# Fitting an antibody to a phage tail assembly chaperone

This site on the phage tail assembly chaperone protein (TAC) poses a mixed chemical problem. Its largely helical surface sets methionines, leucines and a tyrosine among charged and amide side chains, so an antibody must cover the greasy patches while accommodating their polar neighbors. All the structures and binding outcomes here come from computation, and none has been measured.

Target sequence: MQILKISIPELDKKPFQVPTSNKNVKEMYRYQLAVATLTNNITDENYAEQSLKLMDTSFDYLKDVLKLTDKQIKIIDEEMDLDGMQKIINKVSARLMGMSEEEADSLDSEETEAGE

Starting antibody, heavy and light variable domains: VH: EVQLQESGPSLVKPSQTLSLTCSVTGDSITNGFWSWIRKFPGNKLEYMGYIDYEGDTGYHPSLKSRISITRDTSKNQYYLQLNSVTTEDTATYYCASTFRGVWGAGTTVTVSS VL: DIVLTQSPATLSVTPGDSVSLSCRASQSVNVWLHWYQQKSHESPRLLIKYAKFLESGIPSRFSGSGSGTDFTLSINSVETEDFGMYFCQQVFLILPTFGGGTKLEIK

Numbering is sequential along each chain. Antibody residues are always marked heavy or light, and unmarked residues belong to the target. Each design is compared with the parent, the best design up to that point.

## Tyrosine in place of light Leu93

Light Leu93, in CDR-L3, packs against the target's Leu33 and Ala36. What happens with tyrosine in its place?

Result: The design ranks far lower and is set aside. It yields no reliable model of the complex, so its contacts cannot be read. One possibility is that the long, rigid ring does not fit against this helix.

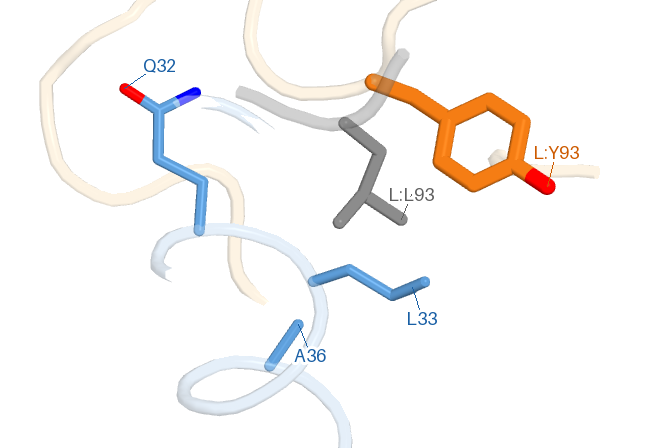
Tyrosine in place of light Leu93 near Gln32, Leu33 and Ala36, with the old side chain gray, the new one orange and target residues blue. These views use one predicted model apiece and draw its polar contacts as dashes; the description keeps to bonds found in a majority of the models.

## Arginine in place of heavy Phe99

Heavy Phe99, in CDR-H3, rests against Tyr29. How does arginine fare here?

Result: Predicted affinity increases, and this design becomes the parent. The arginine only grazes Val25, Tyr29, Leu96 and Met97, while a salt bridge appears elsewhere, between light Lys49 and Glu103. A flexible, polar side chain may suit this spot better than a ring, though such faint contacts do not settle the cause.

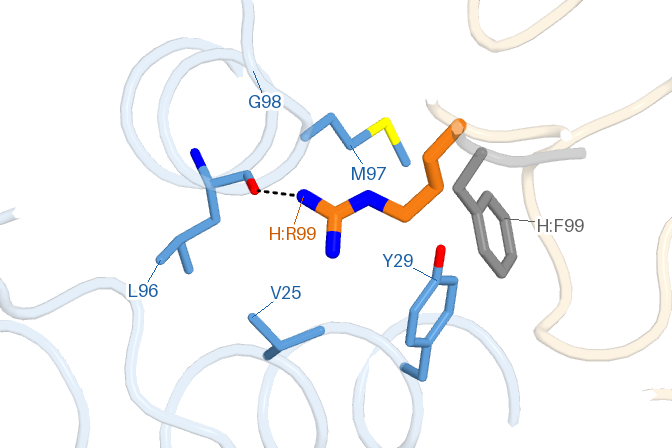
Arginine in place of heavy Phe99, with Val25, Tyr29, Leu96 and Met97.

## Threonine in place of light Leu93

In the new parent, light Leu93 still lies against Leu33. What does the smaller threonine do?

Result: The replacement is predicted to impair binding, so leucine stays. Threonine loses Leu33 and just brushes Tyr29. Together with the tyrosine result, this suggests a need for a medium-sized, nonpolar side chain.

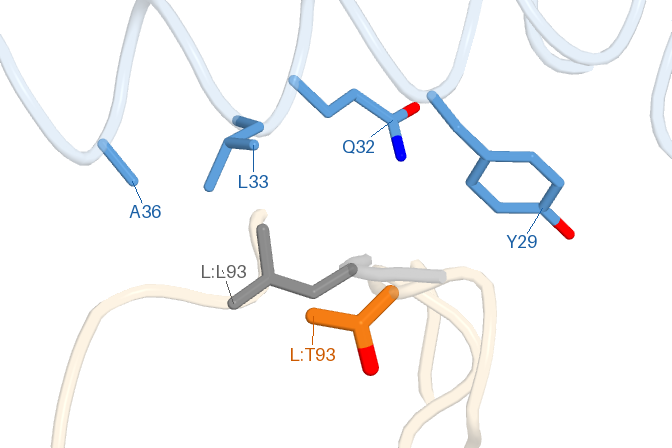
Threonine in place of light Leu93, with Tyr29, Gln32, Leu33 and Ala36.

## Replacements at light Tyr50, Phe53, Phe92 and Ile94

In CDR-L2, light Tyr50 hydrogen-bonds to the Met97 backbone and packs on Met97 and Met99, while light Phe53 covers Met99, Glu103 and Leu107. In CDR-L3, light Phe92 meets Gln32 through packing and a backbone hydrogen bond, and light Ile94 contacts Tyr29. What follows from tryptophan in place of light Tyr50 and light Ile94, with tyrosine in place of both phenylalanines?

Result: The combination is predicted to be strongly deleterious and is dropped. Light Trp50 spans Met97 to Met99 without the hydrogen bond. Light Tyr53 gains hydrogen bonds to Ser106 and the Glu103 backbone but leaves Leu107. Light Tyr92 keeps only its backbone bond, light Trp94 scarcely reaches Tyr29 and Leu33, and the light Lys49 salt bridge disappears. Lost packing may outweigh the new bonds, but no single replacement can be blamed.

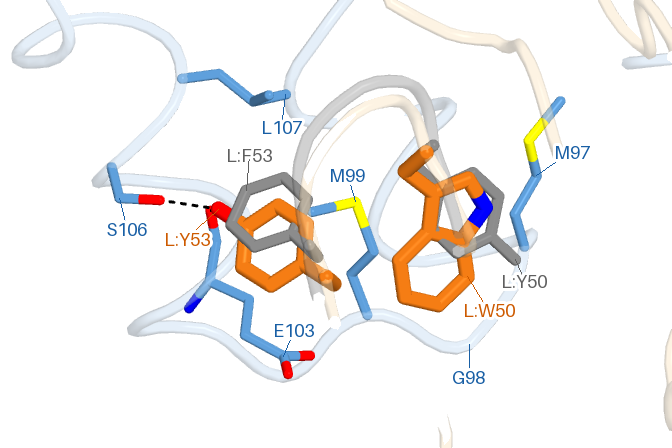
Tyrosine in place of light Phe53 and tryptophan in place of light Tyr50, with Met97, Met99, Glu103, Ser106 and Leu107.

## Replacements at heavy Gly101 and light Tyr50, Lys52 and Pro96

Light Tyr50 sits against Met97 and Met99, and light Lys52 hydrogen-bonds to the Ser106 backbone. Heavy Gly101 and light Pro96 have no lasting target contact. How does a design fare with tryptophan in place of light Tyr50, threonine in place of light Lys52, glutamine in place of heavy Gly101 and alanine in place of light Pro96?

Result: It ranks higher, and all four replacements pass into the parent. Light Trp50 lies over Gly98 and Met99, while the other three make no steady contact. Heavy Thr30 and heavy Gly32 gain backbone hydrogen bonds to Asn22, and heavy Arg99 settles against Val25. The light Lys49 salt bridge and the contact between light Phe53 and Met99 are lost. A shift in the antibody's seating may explain the gain, which belongs to the group as a whole.

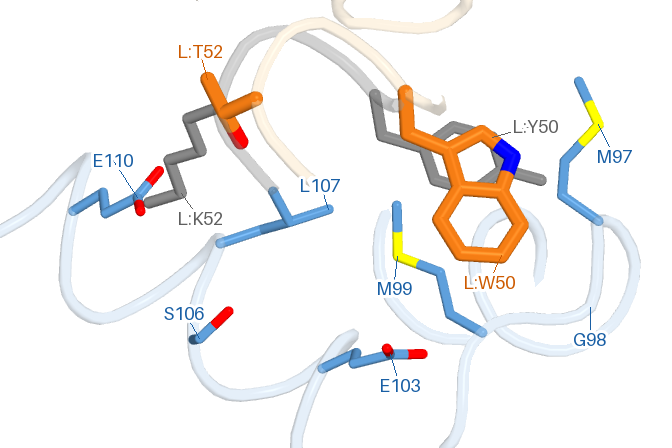
Tryptophan in place of light Tyr50 and threonine in place of light Lys52, with Met97, Gly98, Met99 and Ser106.

## Threonine in place of heavy Gly32

Heavy Gly32, in CDR-H1, now makes a backbone hydrogen bond to Asn22. What is the effect of threonine here?

Result: The replacement is predicted to be neutral, and glycine remains. The bond to Asn22 goes, while light Phe53 regains Met99. Either that bond matters little or the two changes offset each other.

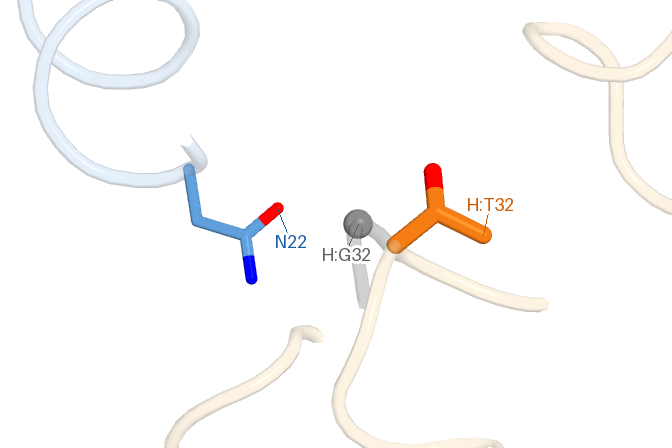
Threonine in place of heavy Gly32, with Asn22.

## Replacements at heavy Asp52 and light Gln27, Val91 and Phe92

Heavy Asp52 forms a salt bridge with Lys26. Light Gln27 packs on Ala36 and hydrogen-bonds to Asn40, light Val91 skims Tyr29 and Met97, and light Phe92 holds Gln32. What comes of isoleucine in place of heavy Asp52, tyrosine in place of light Gln27, phenylalanine in place of light Val91 and threonine in place of light Phe92?

Result: Predicted affinity decreases sharply, so the parent stands. Heavy Ile52 touches Lys26 but cannot pair with its charge. Light Tyr27 and light Thr92 lose the hydrogen bonds and retain only glancing contacts. Light Phe91 packs on Met97, while light Trp32 leaves Met99. Giving up several polar interactions together probably contributes to the drop.

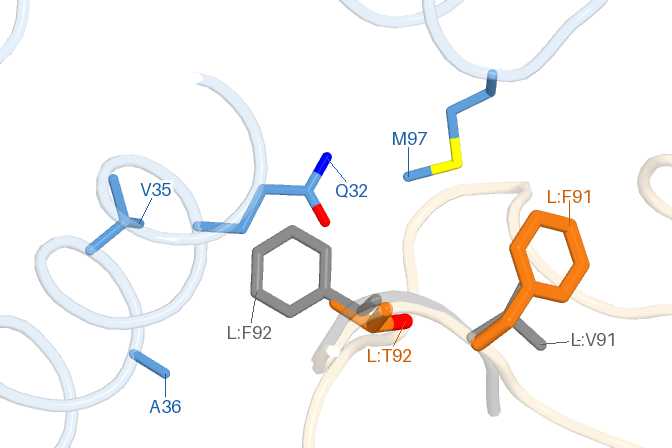
Threonine in place of light Phe92 and phenylalanine in place of light Val91, with Gln32, Val35, Ala36 and Met97.

## Phenylalanine in place of light Asn30

Light Asn30, in CDR-L1, hydrogen-bonds to Asn90. How does phenylalanine compare?

Result: The replacement is predicted to improve binding and is carried forward. The ring packs against both Asn90 and Leu107, and light Phe53 recovers Met99. Covering the nonpolar leucine seems to be worth more than a hydrogen bond that water could also supply.

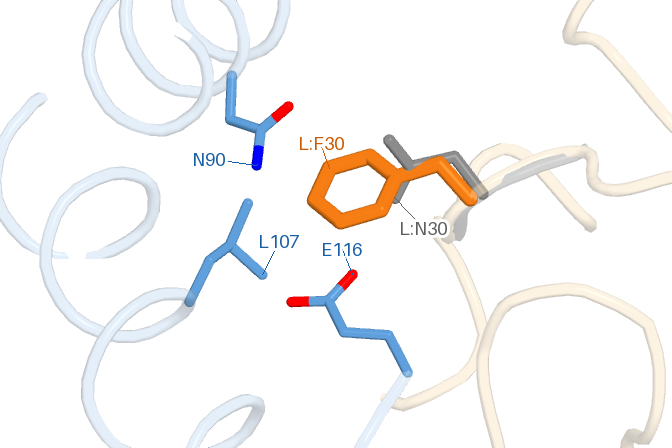
Phenylalanine in place of light Asn30, with Asn90 and Leu107.

## Replacements at heavy Tyr53 and light Phe30, Trp50 and Phe92

Heavy Tyr53 lies against Asn22 and Lys26. Light Phe30 covers Asn90 and Leu107, light Trp50 covers Gly98 and Met99, and light Phe92 contacts Gln32 and Val35. What happens with phenylalanine in place of heavy Tyr53, serine in place of light Phe30, tyrosine in place of light Trp50 and leucine in place of light Phe92?

Result: The design ranks lower and is not kept. Heavy Phe53 preserves its contacts, and light Tyr50 restores the bond to the Met97 backbone. However, light Ser30 has no steady partner, light Leu92 misses Val35, and light Gln27 leaves Ala36. Losing the ring at light position 30 is a plausible cause, though it is not tested alone here.

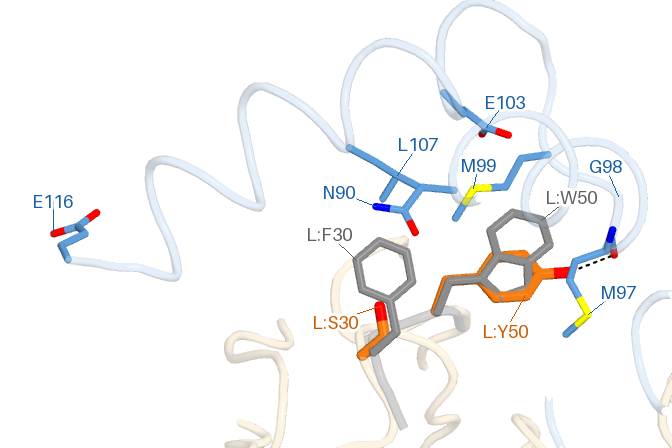
Tyrosine in place of light Trp50 and serine in place of light Phe30, with Asn90, Met97, Met99 and Leu107.

## Glutamate in place of heavy Arg99

Heavy Arg99 now packs on Val25 and Tyr29 and hydrogen-bonds to the Leu96 backbone. What does reversing its charge with glutamate do?

Result: Predicted affinity is about the same, and arginine stays. Glutamate makes only faint contact with Val25 and Tyr29, while light Trp32 gains a hydrogen bond to Gln32. Arginine's earlier advantage over phenylalanine therefore seems unlikely to rest on positive charge.

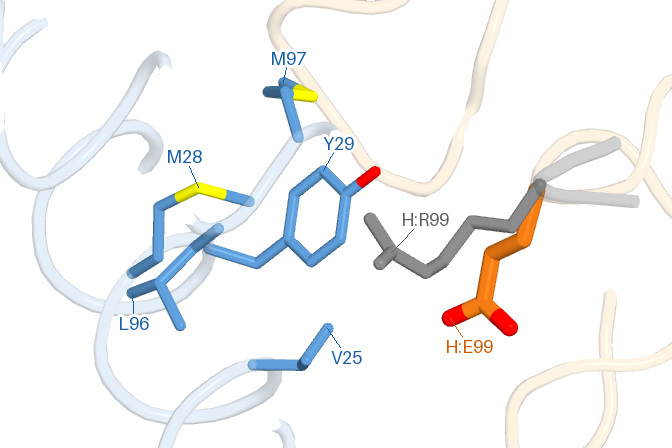
Glutamate in place of heavy Arg99, with Val25, Tyr29 and Leu96.

## Tyrosine in place of light Phe92

Light Phe92 packs on Gln32 and Val35 and makes a backbone hydrogen bond to Gln32. How does tyrosine behave as the sole replacement?

Result: The design ranks level with the parent, which is retained. Both Gln32 interactions survive, though the Val35 contact does not. Either ring appears adequate, so this replacement alone is unlikely to explain the earlier drop that involved it.

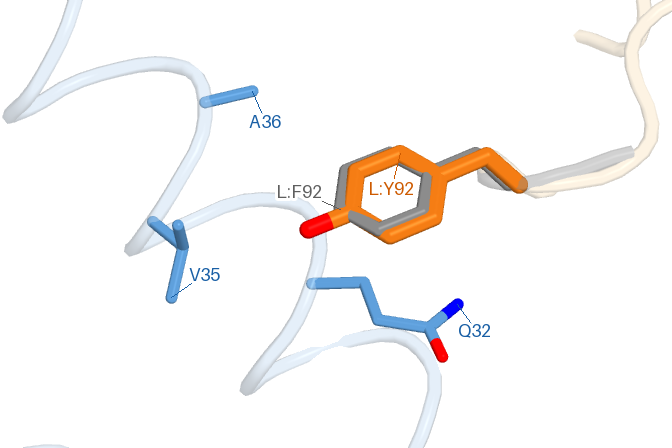
Tyrosine in place of light Phe92, with Gln32, Val35 and Ala36.

## Serine in place of heavy Tyr53

Heavy Tyr53, in CDR-H2, rests on Asn22 and Lys26. What happens when serine takes its place?

Result: The change is predicted to be neutral and is not adopted. Serine keeps Asn22 and loses Lys26. The ring may be dispensable because neighboring acidic side chains already hold that lysine.

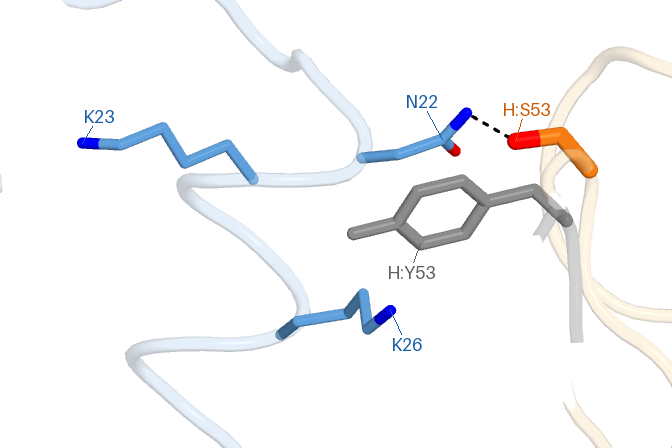
Serine in place of heavy Tyr53, with Asn22, Lys23 and Lys26.

## Phenylalanine in place of light Trp32

Light Trp32, in CDR-L1, spreads across Ser93, Ala94, Met97 and Met99. How does the smaller phenylalanine compare?

Result: Predicted binding is essentially unchanged, so tryptophan remains. Phenylalanine keeps the first three contacts and trades Met99 for Gln32. Light Val91 now packs on Met97, and light Phe92 leaves Val35. A single ring seems sufficient for this patch.

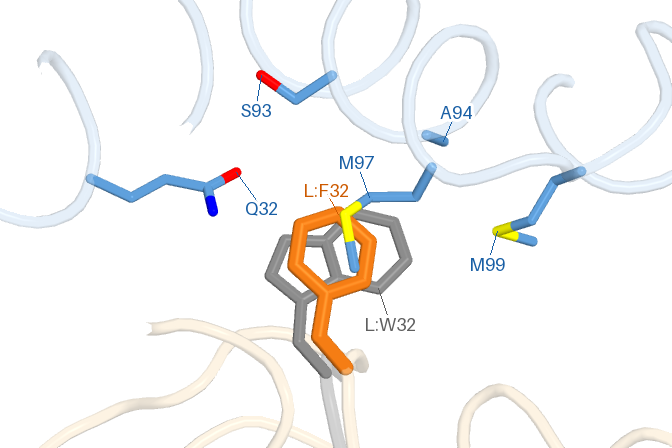
Phenylalanine in place of light Trp32, with Gln32, Ser93, Ala94, Met97 and Met99.

## Tyrosine in place of heavy Phe33

Heavy Phe33, in CDR-H1, packs against Lys26 and Tyr29. What is the effect of tyrosine here?

Result: The design ranks about the same, and the parent is kept. Tyrosine holds Tyr29 but loses Lys26, while light Trp32 hydrogen-bonds to Gln32. The added hydroxyl finds no evident target partner.

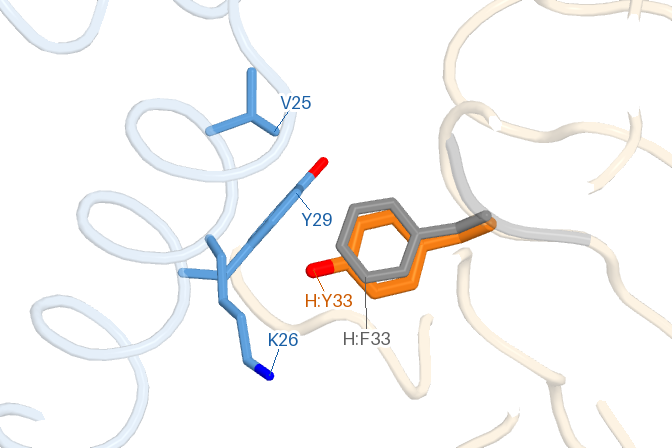
Tyrosine in place of heavy Phe33, with Val25, Lys26 and Tyr29.

## Replacements at light Phe30, Trp32, Phe92 and Ile94

Light Phe30 covers Asn90 and Leu107, and light Trp32 covers Ser93, Ala94, Met97 and Met99. Light Phe92 meets Gln32 and Val35, and light Ile94 meets Tyr29. What follows from tyrosine in place of light Phe30, glutamate in place of light Trp32, valine in place of light Phe92 and histidine in place of light Ile94?

Result: The set is predicted to impair binding severely and is discarded. No dependable arrangement of the complex emerges. Putting a charge against the methionine patch could be costly, but the four effects cannot be separated.

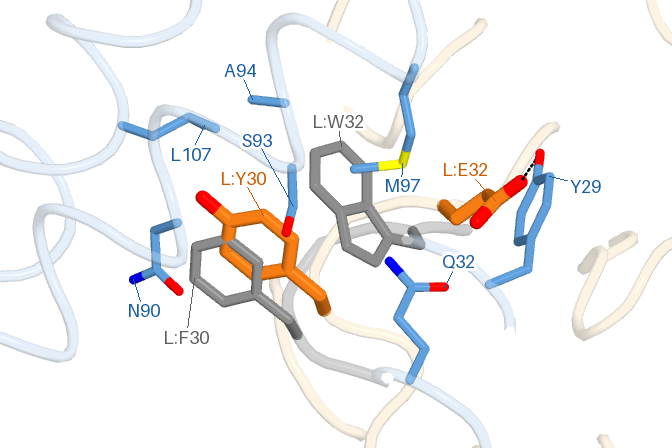
Tyrosine in place of light Phe30 and glutamate in place of light Trp32, with Asn90, Ser93, Ala94, Met97 and Leu107.

## The best design and what the target asks for

The best design carries heavy Arg99 and heavy Gln101, together with light Phe30, light Trp50, light Thr52 and light Ala96. It ranks far higher than the starting antibody, and its interface is predicted with confidence.

Final sequence: VH: EVQLQESGPSLVKPSQTLSLTCSVTGDSITNGFWSWIRKFPGNKLEYMGYIDYEGDTGYHPSLKSRISITRDTSKNQYYLQLNSVTTEDTATYYCASTRRQVWGAGTTVTVSS VL: DIVLTQSPATLSVTPGDSVSLSCRASQSVFVWLHWYQQKSHESPRLLIKWATFLESGIPSRFSGSGSGTDFTLSINSVETEDFGMYFCQQVFLILATFGGGTKLEIK

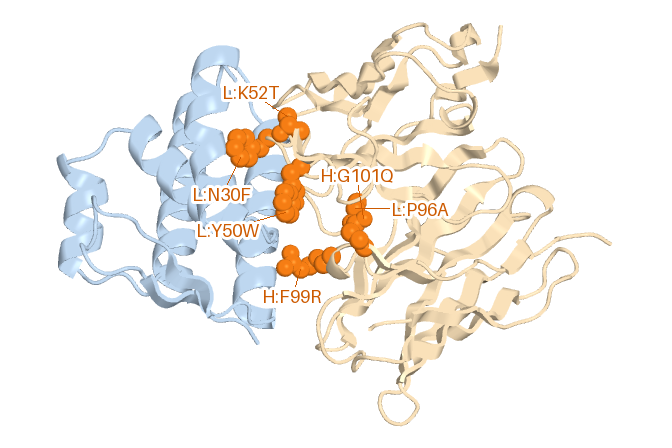
The final complex, with the target pale blue, the antibody pale orange and side chains that differ from the start shown as orange spheres.

On the light chain, the predictions favor nonpolar coverage: phenylalanine at 30 over Asn90 and Leu107, a ring at 32 against Ala94 and Met97, and leucine at 93 against Leu33. Rings at light 50 and 53 flank Met99, and either phenylalanine or tyrosine serves at light 92 beside Gln32.

On the heavy chain, the favored design surrounds Lys26 with Asp52, Glu54 and Asp56, although none of these three is tested alone. Heavy 99 appears to suit a flexible polar side chain of either charge, while heavy 32, 33 and 53 tolerate the single replacements tried.

The predictions argue against tyrosine or threonine at light 93. More tentatively, they argue against combinations that strip rings from the nonpolar patches or give up the polar contacts with Lys26, Gln32 and Asn40.